User: The target is the addiction module toxin RelE from the Patescibacteria group.

Target sequence: MKVIYHPEVEEKIRSLPDEDRARVVKVIDLFSDYKFRLTQIYLKKITKDIWELRGGRYRLLFGIIDRNIIVVTMFRKQTQRTPIREIKLAVRRFKDYEI

Starting nanobody, numbered sequentially along the chain: QVQLQESGGGLVQAGGSLRLSCAASGRIRSIPAMGWYRQAPGKEREFVATIPGRVFKIYADSVKGRFTISRDNAKNTVYLQMNSLKPEDTAVYYCAAVRRLYNVSDYSSPSTYDYWGQGTQVTVSS

Here is the predicted structure of the unmutated complex.
Amino acid sequence: MKVIYHPEVEEKIRSLPDEDRARVVKVIDLFSDYKFRLTQIYLKKITKDIWELRGGRYRLLFGIIDRNIIVVTMFRKQTQRTPIREIKLAVRRFKDYEI
Amino acid sequence: QVQLQESGGGLVQAGGSLRLSCAASGRIRSIPAMGWYRQAPGKEREFVATIPGRVFKIYADSVKGRFTISRDNAKNTVYLQMNSLKPEDTAVYYCAAVRRLYNVSDYSSPSTYDYWGQGTQVTVSS
Repeated sequence: MKVIYHPEVEEKIRSLPDEDRARVVKVIDLFSDYKFRLTQIYLKKITKDIWELRGGRYRLLFGIIDRNIIVVTMFRKQTQRTPIREIKLAVRRFKDYEI
Repeated sequence: QVQLQESGGGLVQAGGSLRLSCAASGRIRSIPAMGWYRQAPGKEREFVATIPGRVFKIYADSVKGRFTISRDNAKNTVYLQMNSLKPEDTAVYYCAAVRRLYNVSDYSSPSTYDYWGQGTQVTVSS
């Protein structure tokens, strides 16, 4: 599978401290290898099309199109619940990749 | 398999406008991105703009603020509105399309694109 980042997510990852960026990259690599066999510690379903990965203090929302992992938002963990604002943004951005 | 046909080129004075169109036909099951390249005599083919998905748009720095790319998915057609044209915009403009999604940086490379049109001449007189 190929990983595609929304440009704003790619910029956020590039700007992270090295330690935090390594954790984010590692969880993306884990998903690429194990996919939906990851435990609920790393992976949570958000909507029918959107999933959440845990990368240290960060959460990544993504969906899948034609064997591409489309990472549409990244945010810092504040609570156990995914903010509705981030879910709405992820859904909107994901639709932009559907053709 | 997929054919791309450009139209809308021509001769225009500096400061003028043109609108290019590119229609895709053939086996169009999935074309995630369509865009425009240009090539002036004696120069390498240069990225102009691409539209991956519905509304996400990527431009070369040299055309930002002057050119607007858009797409009509129902007609499988991409458009390039070119305003404030300069003599250095003179080139053959090529429509291009990809079969898969790429990261933003990949769309500036001509090797990324699977399908190309025949080109349309744009000439900007001073």

Expert: Every structure and every gain, loss or tie described here is a computational estimate, not a measurement.

User: What does the swap N103P in the binder's CDR3 do?

Expert: It is computed to be unfavorable. Binder N103 hydrogen-bonds to the backbone of target V3 and Y5 and rests against I4 on the same strand. Proline has no side-chain amide to make those bonds, which may explain why this design cannot be placed reliably on the target.

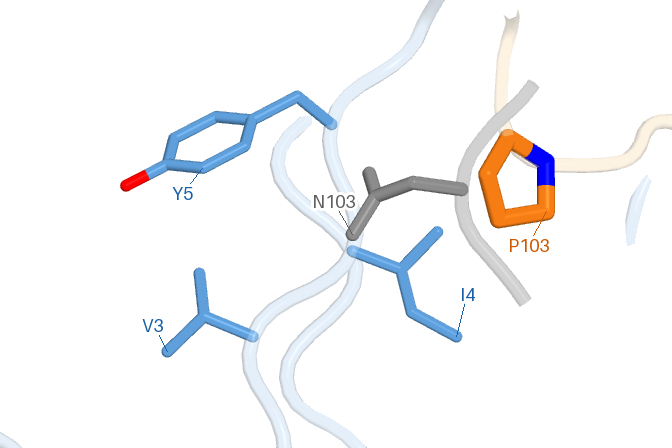
N103P near target V3, I4 and Y5, with the old side chain gray, the new one orange and target residues blue. Throughout, dashed lines are the polar contacts of just the one model drawn; a bond that most other predictions lack is treated as absent in the text.

User: What about I31M in CDR1 with Y102W in CDR3?

Expert: This design is a poorer predicted binder than the start, which remains the baseline. Binder I31 only grazes target I99, and binder Y102 brushes target K2 and I4. After the swaps the binding position is uncertain, and those light contacts do not explain the loss.

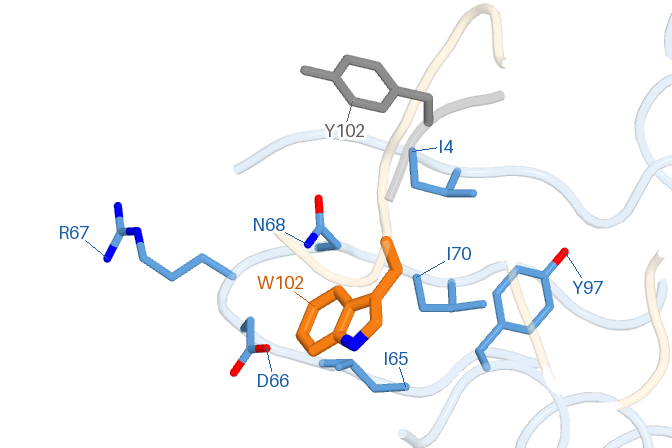
Y102W overlaid on the baseline pose, near target I4, I65, N68 and Y97.

User: And L101N in CDR3?

Expert: The swap is computed to be unfavorable. Binder L101 lies against the ring of target Y97, whereas asparagine yields no dependable arrangement. A small polar amide is probably a poor substitute for that hydrophobic contact.

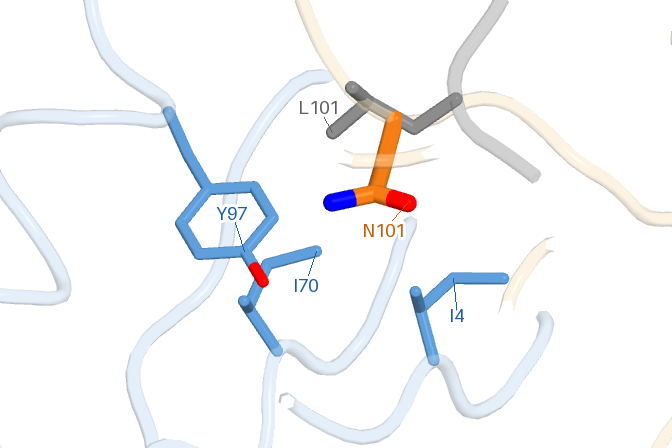
L101N beside target I4, I70 and Y97.

User: How does I31F fare alongside R54L in CDR2?

Expert: Together they make a poorer predicted binder. Binder R54 shares a backbone-to-backbone hydrogen bond with target D96. Leucine could in principle keep it, but this design's placement is unresolved, and neither swap can be blamed alone.

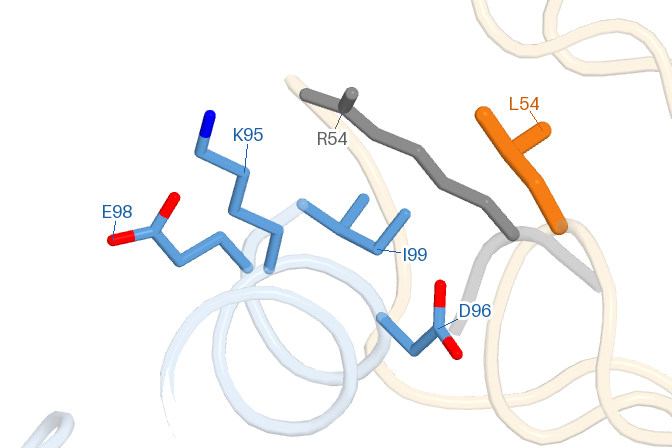
R54L overlaid on the baseline pose, near target K95, D96, E98 and I99.

User: What happens with I31T?

Expert: It is computed to be neutral, so the baseline stays. Threonine gives up the faint contact with target I99. Elsewhere, binder F56 gains packing with target Y97 and binder L101 a backbone hydrogen bond to target K2, without a net benefit.

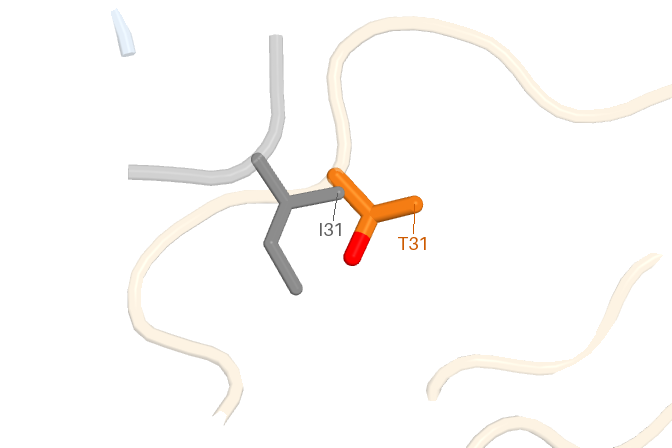
I31T, with no target residue near enough to be drawn.

User: What about F56I in CDR2 combined with N103P?

Expert: The pair is computed to be unfavorable. In the baseline, binder F56 sits against target P7 and binder N103 bonds to the target strand; the new design has no clear binding position. N103P is already harmful alone, so this says little about I56.

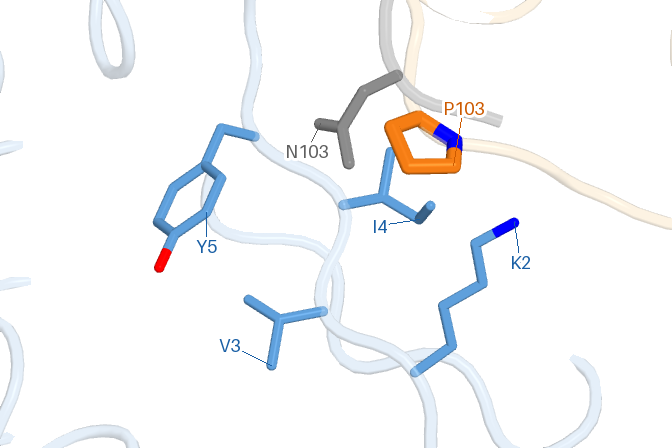
N103P overlaid on the baseline pose, beside target K2, V3, I4 and Y5.

User: How does R54Y do?

Expert: It gives a poorer predicted binder. The model is too uncertain to show whether the backbone bond to target D96 survives. An aromatic ring may fit badly beside this charged stretch of the target.

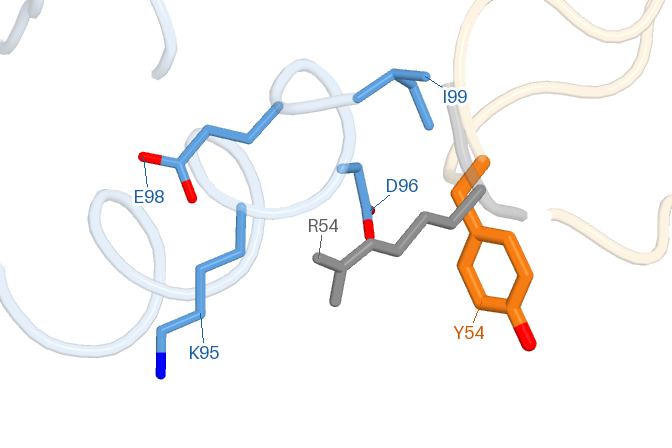
R54Y overlaid on the baseline pose, near target K95, D96, E98 and I99.

User: And R54Q at the same position?

Expert: Predicted binding is about unchanged, and the baseline keeps R54. The placement is again doubtful, so the bond to target D96 cannot be confirmed. The tie tentatively suggests that a long polar side chain suffices here, even without positive charge.

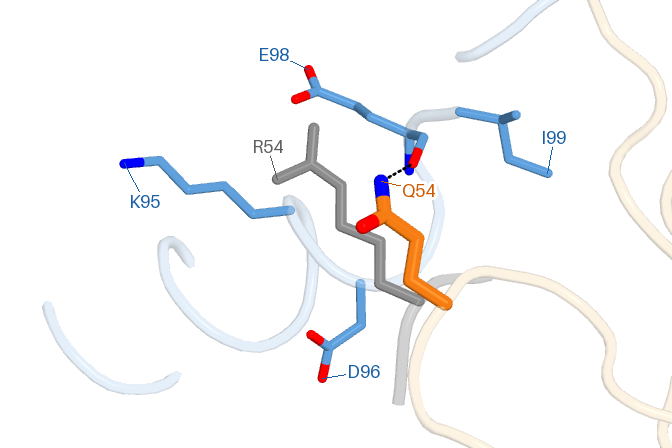
R54Q near target K95, D96, E98 and I99.

User: What comes of P52L in CDR2 with L101Q?

Expert: The combination is computed to be unfavorable. Binder P52 skims target D96 and binder L101 meets target Y97, but their replacements cannot be located with confidence. The loss echoes the polar swap L101N, although removing proline could also alter CDR2's shape.

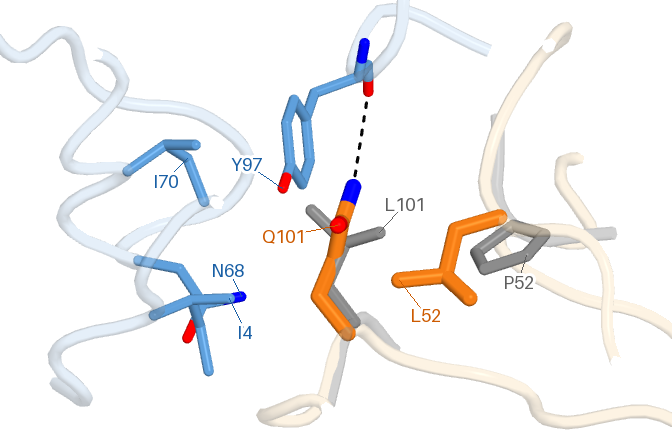
L101Q and P52L, with target I4, N68, I70 and Y97.

User: What does L101W do?

Expert: This design is a far better predicted binder and becomes the baseline. Where leucine packs only against target Y97, tryptophan reaches target I4, N68, Y97 and I99 and adds a backbone hydrogen bond to K2. Binder R54 also gains a hydrogen bond to the backbone of target E98. The broad indole ring appears to cover a largely hydrophobic patch that leucine only partly fills and the amides suit poorly.

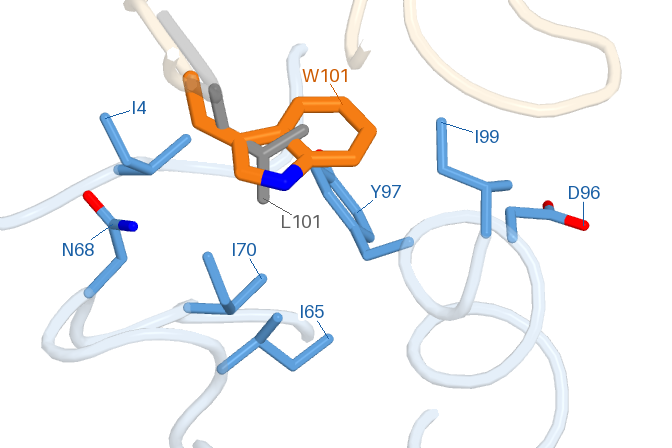
L101W among target I4, I65, N68, Y97 and I99.

User: With W101 in place, what about V55R in CDR2?

Expert: It is computed to be strongly unfavorable. Binder V55 has only marginal contact with target D96, while arginine brings its positive charge near target R92. Binder R54 gains a salt bridge with target D96 but loses its bond to E98, and binder W101 loses target I99. Charge repulsion in this arrangement and the lost contacts plausibly outweigh the bridge.

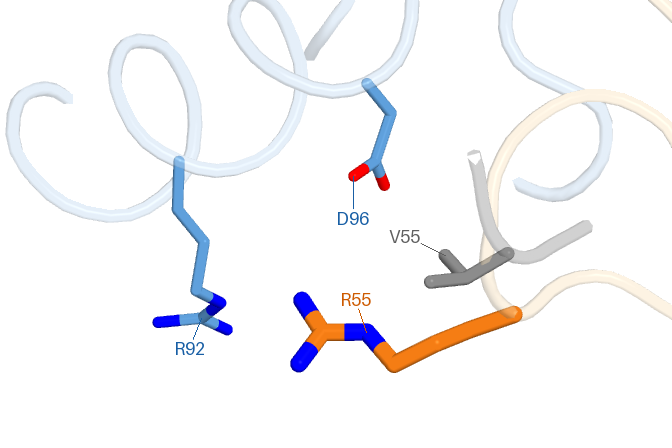
V55R near target R92 and D96.

User: And G53D with F56N, both in CDR2?

Expert: The result is a much poorer predicted binder, with no settled placement. Binder G53 lightly touches target D96 and I99, and binder F56 covers target P7. The new aspartate might repel target D96, or asparagine might forfeit hydrophobic packing; the effects cannot be separated.

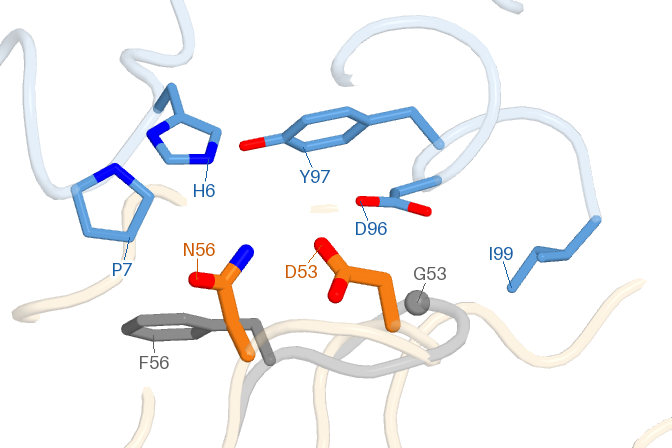
F56N and G53D overlaid on the baseline pose, near target H6, P7, D96, Y97 and I99.

User: How does N103M fare?

Expert: It is computed to be highly unfavorable. Methionine could offer packing to target I4, but it cannot reproduce asparagine's hydrogen bonds to the backbone of V3 and Y5. That may be why no reliable complex emerges.

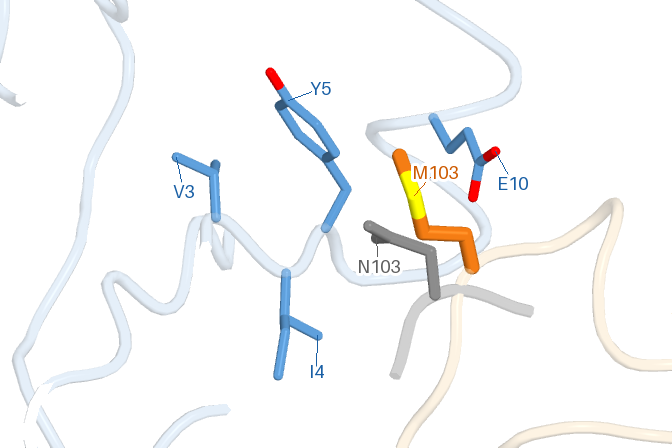
N103M beside target V3, I4, Y5 and E10.

User: What about N103D?

Expert: This is a far poorer predicted binder, and its contacts are uncertain. Aspartate has nearly asparagine's shape, but it is negatively charged and its side chain cannot donate a hydrogen bond. Matching the target backbone at V3 and Y5 probably takes both a donor and an acceptor.

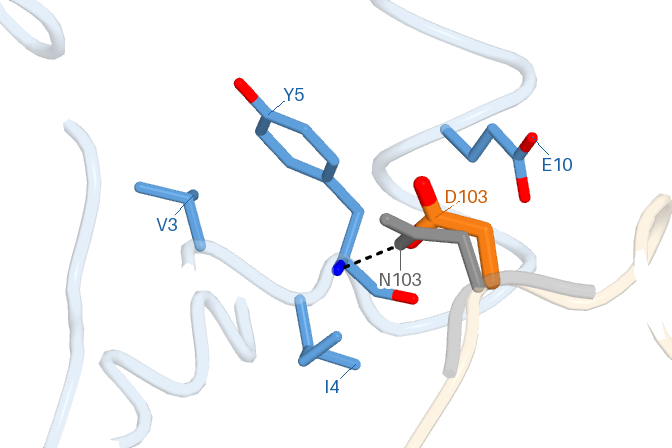
N103D beside target V3, I4, Y5 and E10.

User: What if W101L and N103S come together?

Expert: They are computed to be very unfavorable, leaving the binding position undefined. Leucine removes the ring spanning target I4, N68, Y97 and I99, while serine may be too short to bridge target V3 and Y5. Undoing L101W could explain much of the drop, so serine's share is unknown.

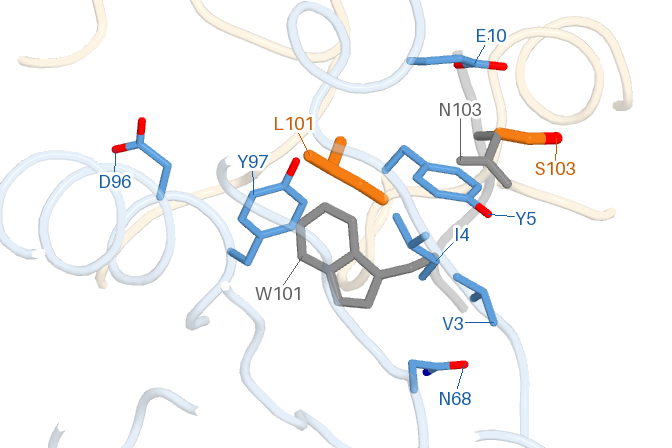
W101L and N103S, with target V3, I4, Y5, N68 and Y97.

User: And N103F?

Expert: Phenylalanine makes a much poorer predicted binder, with no trustworthy fit to the target. Its ring is bulky and lacks the polar groups that bond to target V3 and Y5. Aromatic bulk, helpful at binder position 101, seems misplaced here.

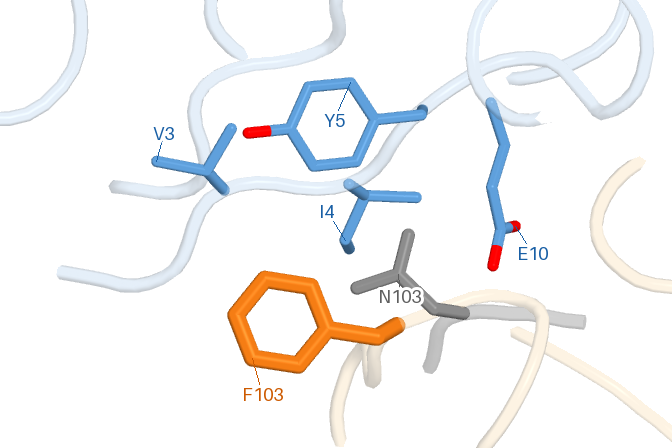
N103F beside target V3, I4, Y5 and E10.

User: What happens when V55R is paired with F56I?

Expert: The pair is computed to be favorable and joins W101 in the baseline. Binder R55 lies against target D96 and forms a backbone-to-backbone hydrogen bond with it, where valine hardly made contact. Binder I56 keeps target P7 and adds D96 and Y97. The binder's framework residue N73 now meets target I99, and binder W101 gains packing with target I65 and a hydrogen bond to D66.

Since V55R alone is strongly unfavorable, its effect appears to depend on its neighbor. Perhaps the smaller isoleucine lets CDR2 settle differently, though no design shows what F56I does by itself.

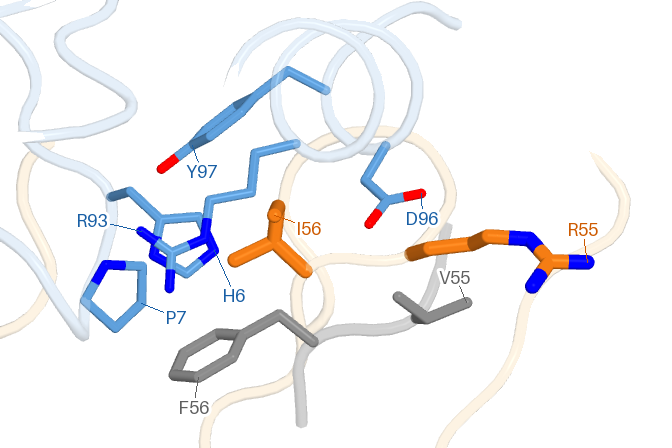
F56I and V55R near target H6, P7, R93, D96 and Y97.

User: What does I31F do on this baseline?

Expert: Its computed effect is neutral, so I31 stays. Phenylalanine, like isoleucine, only just reaches target I99, suggesting that this position contributes little.

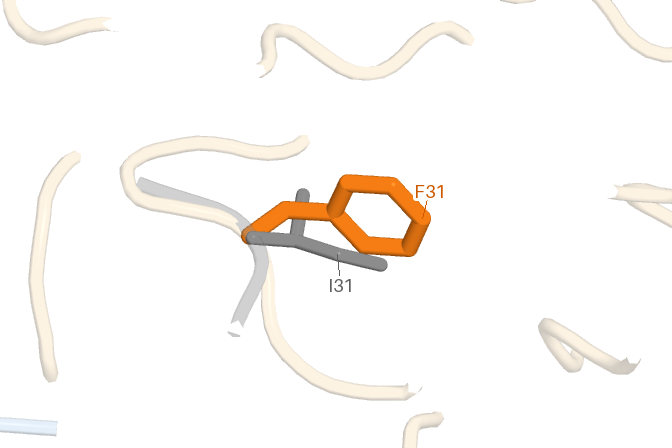
I31F, with no target residue close enough to be shown.

User: Which design ranks highest overall?

Expert: The one carrying V55R, F56I and L101W. It is a far better predicted binder than the start, and its interface is modelled with moderate confidence.

Its sequence: QVQLQESGGGLVQAGGSLRLSCAASGRIRSIPAMGWYRQAPGKEREFVATIPGRRIKIYADSVKGRFTISRDNAKNTVYLQMNSLKPEDTAVYYCAAVRRWYNVSDYSSPSTYDYWGQGTQVTVSS

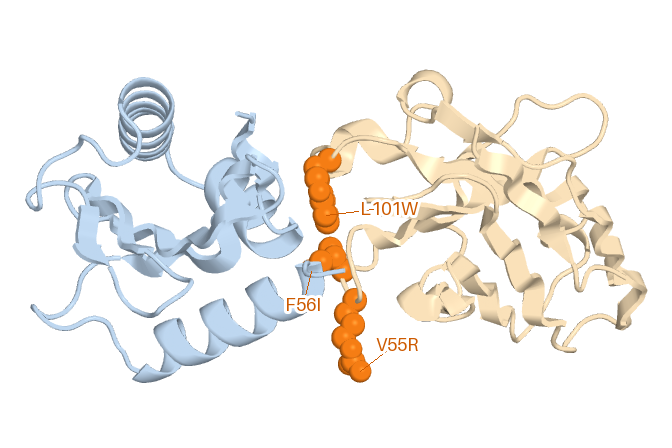
The whole final complex, with the target pale blue, the binder pale orange and the side chains changed by V55R, F56I and L101W as orange spheres.

User: What does this target want from a binder?

Expert: In CDR3, the predictions favor a large aromatic at 101, with tryptophan spanning target I4, I65, N68, Y97 and I99, and asparagine at 103 to hydrogen-bond with the backbone of target V3 and Y5. In CDR2, they favor a long polar residue at 54 and R55 together with I56, so that the backbones of 54 and 55 both bond to target D96. Hydrophobic binder residues I56 and V104 cover target P7, while binder N73 rests against target I99.

They argue against replacing binder N103, even with aspartate, and against a polar amide at 101, tyrosine at 54, G53D with F56N, or arginine at 55 while phenylalanine remains at 56.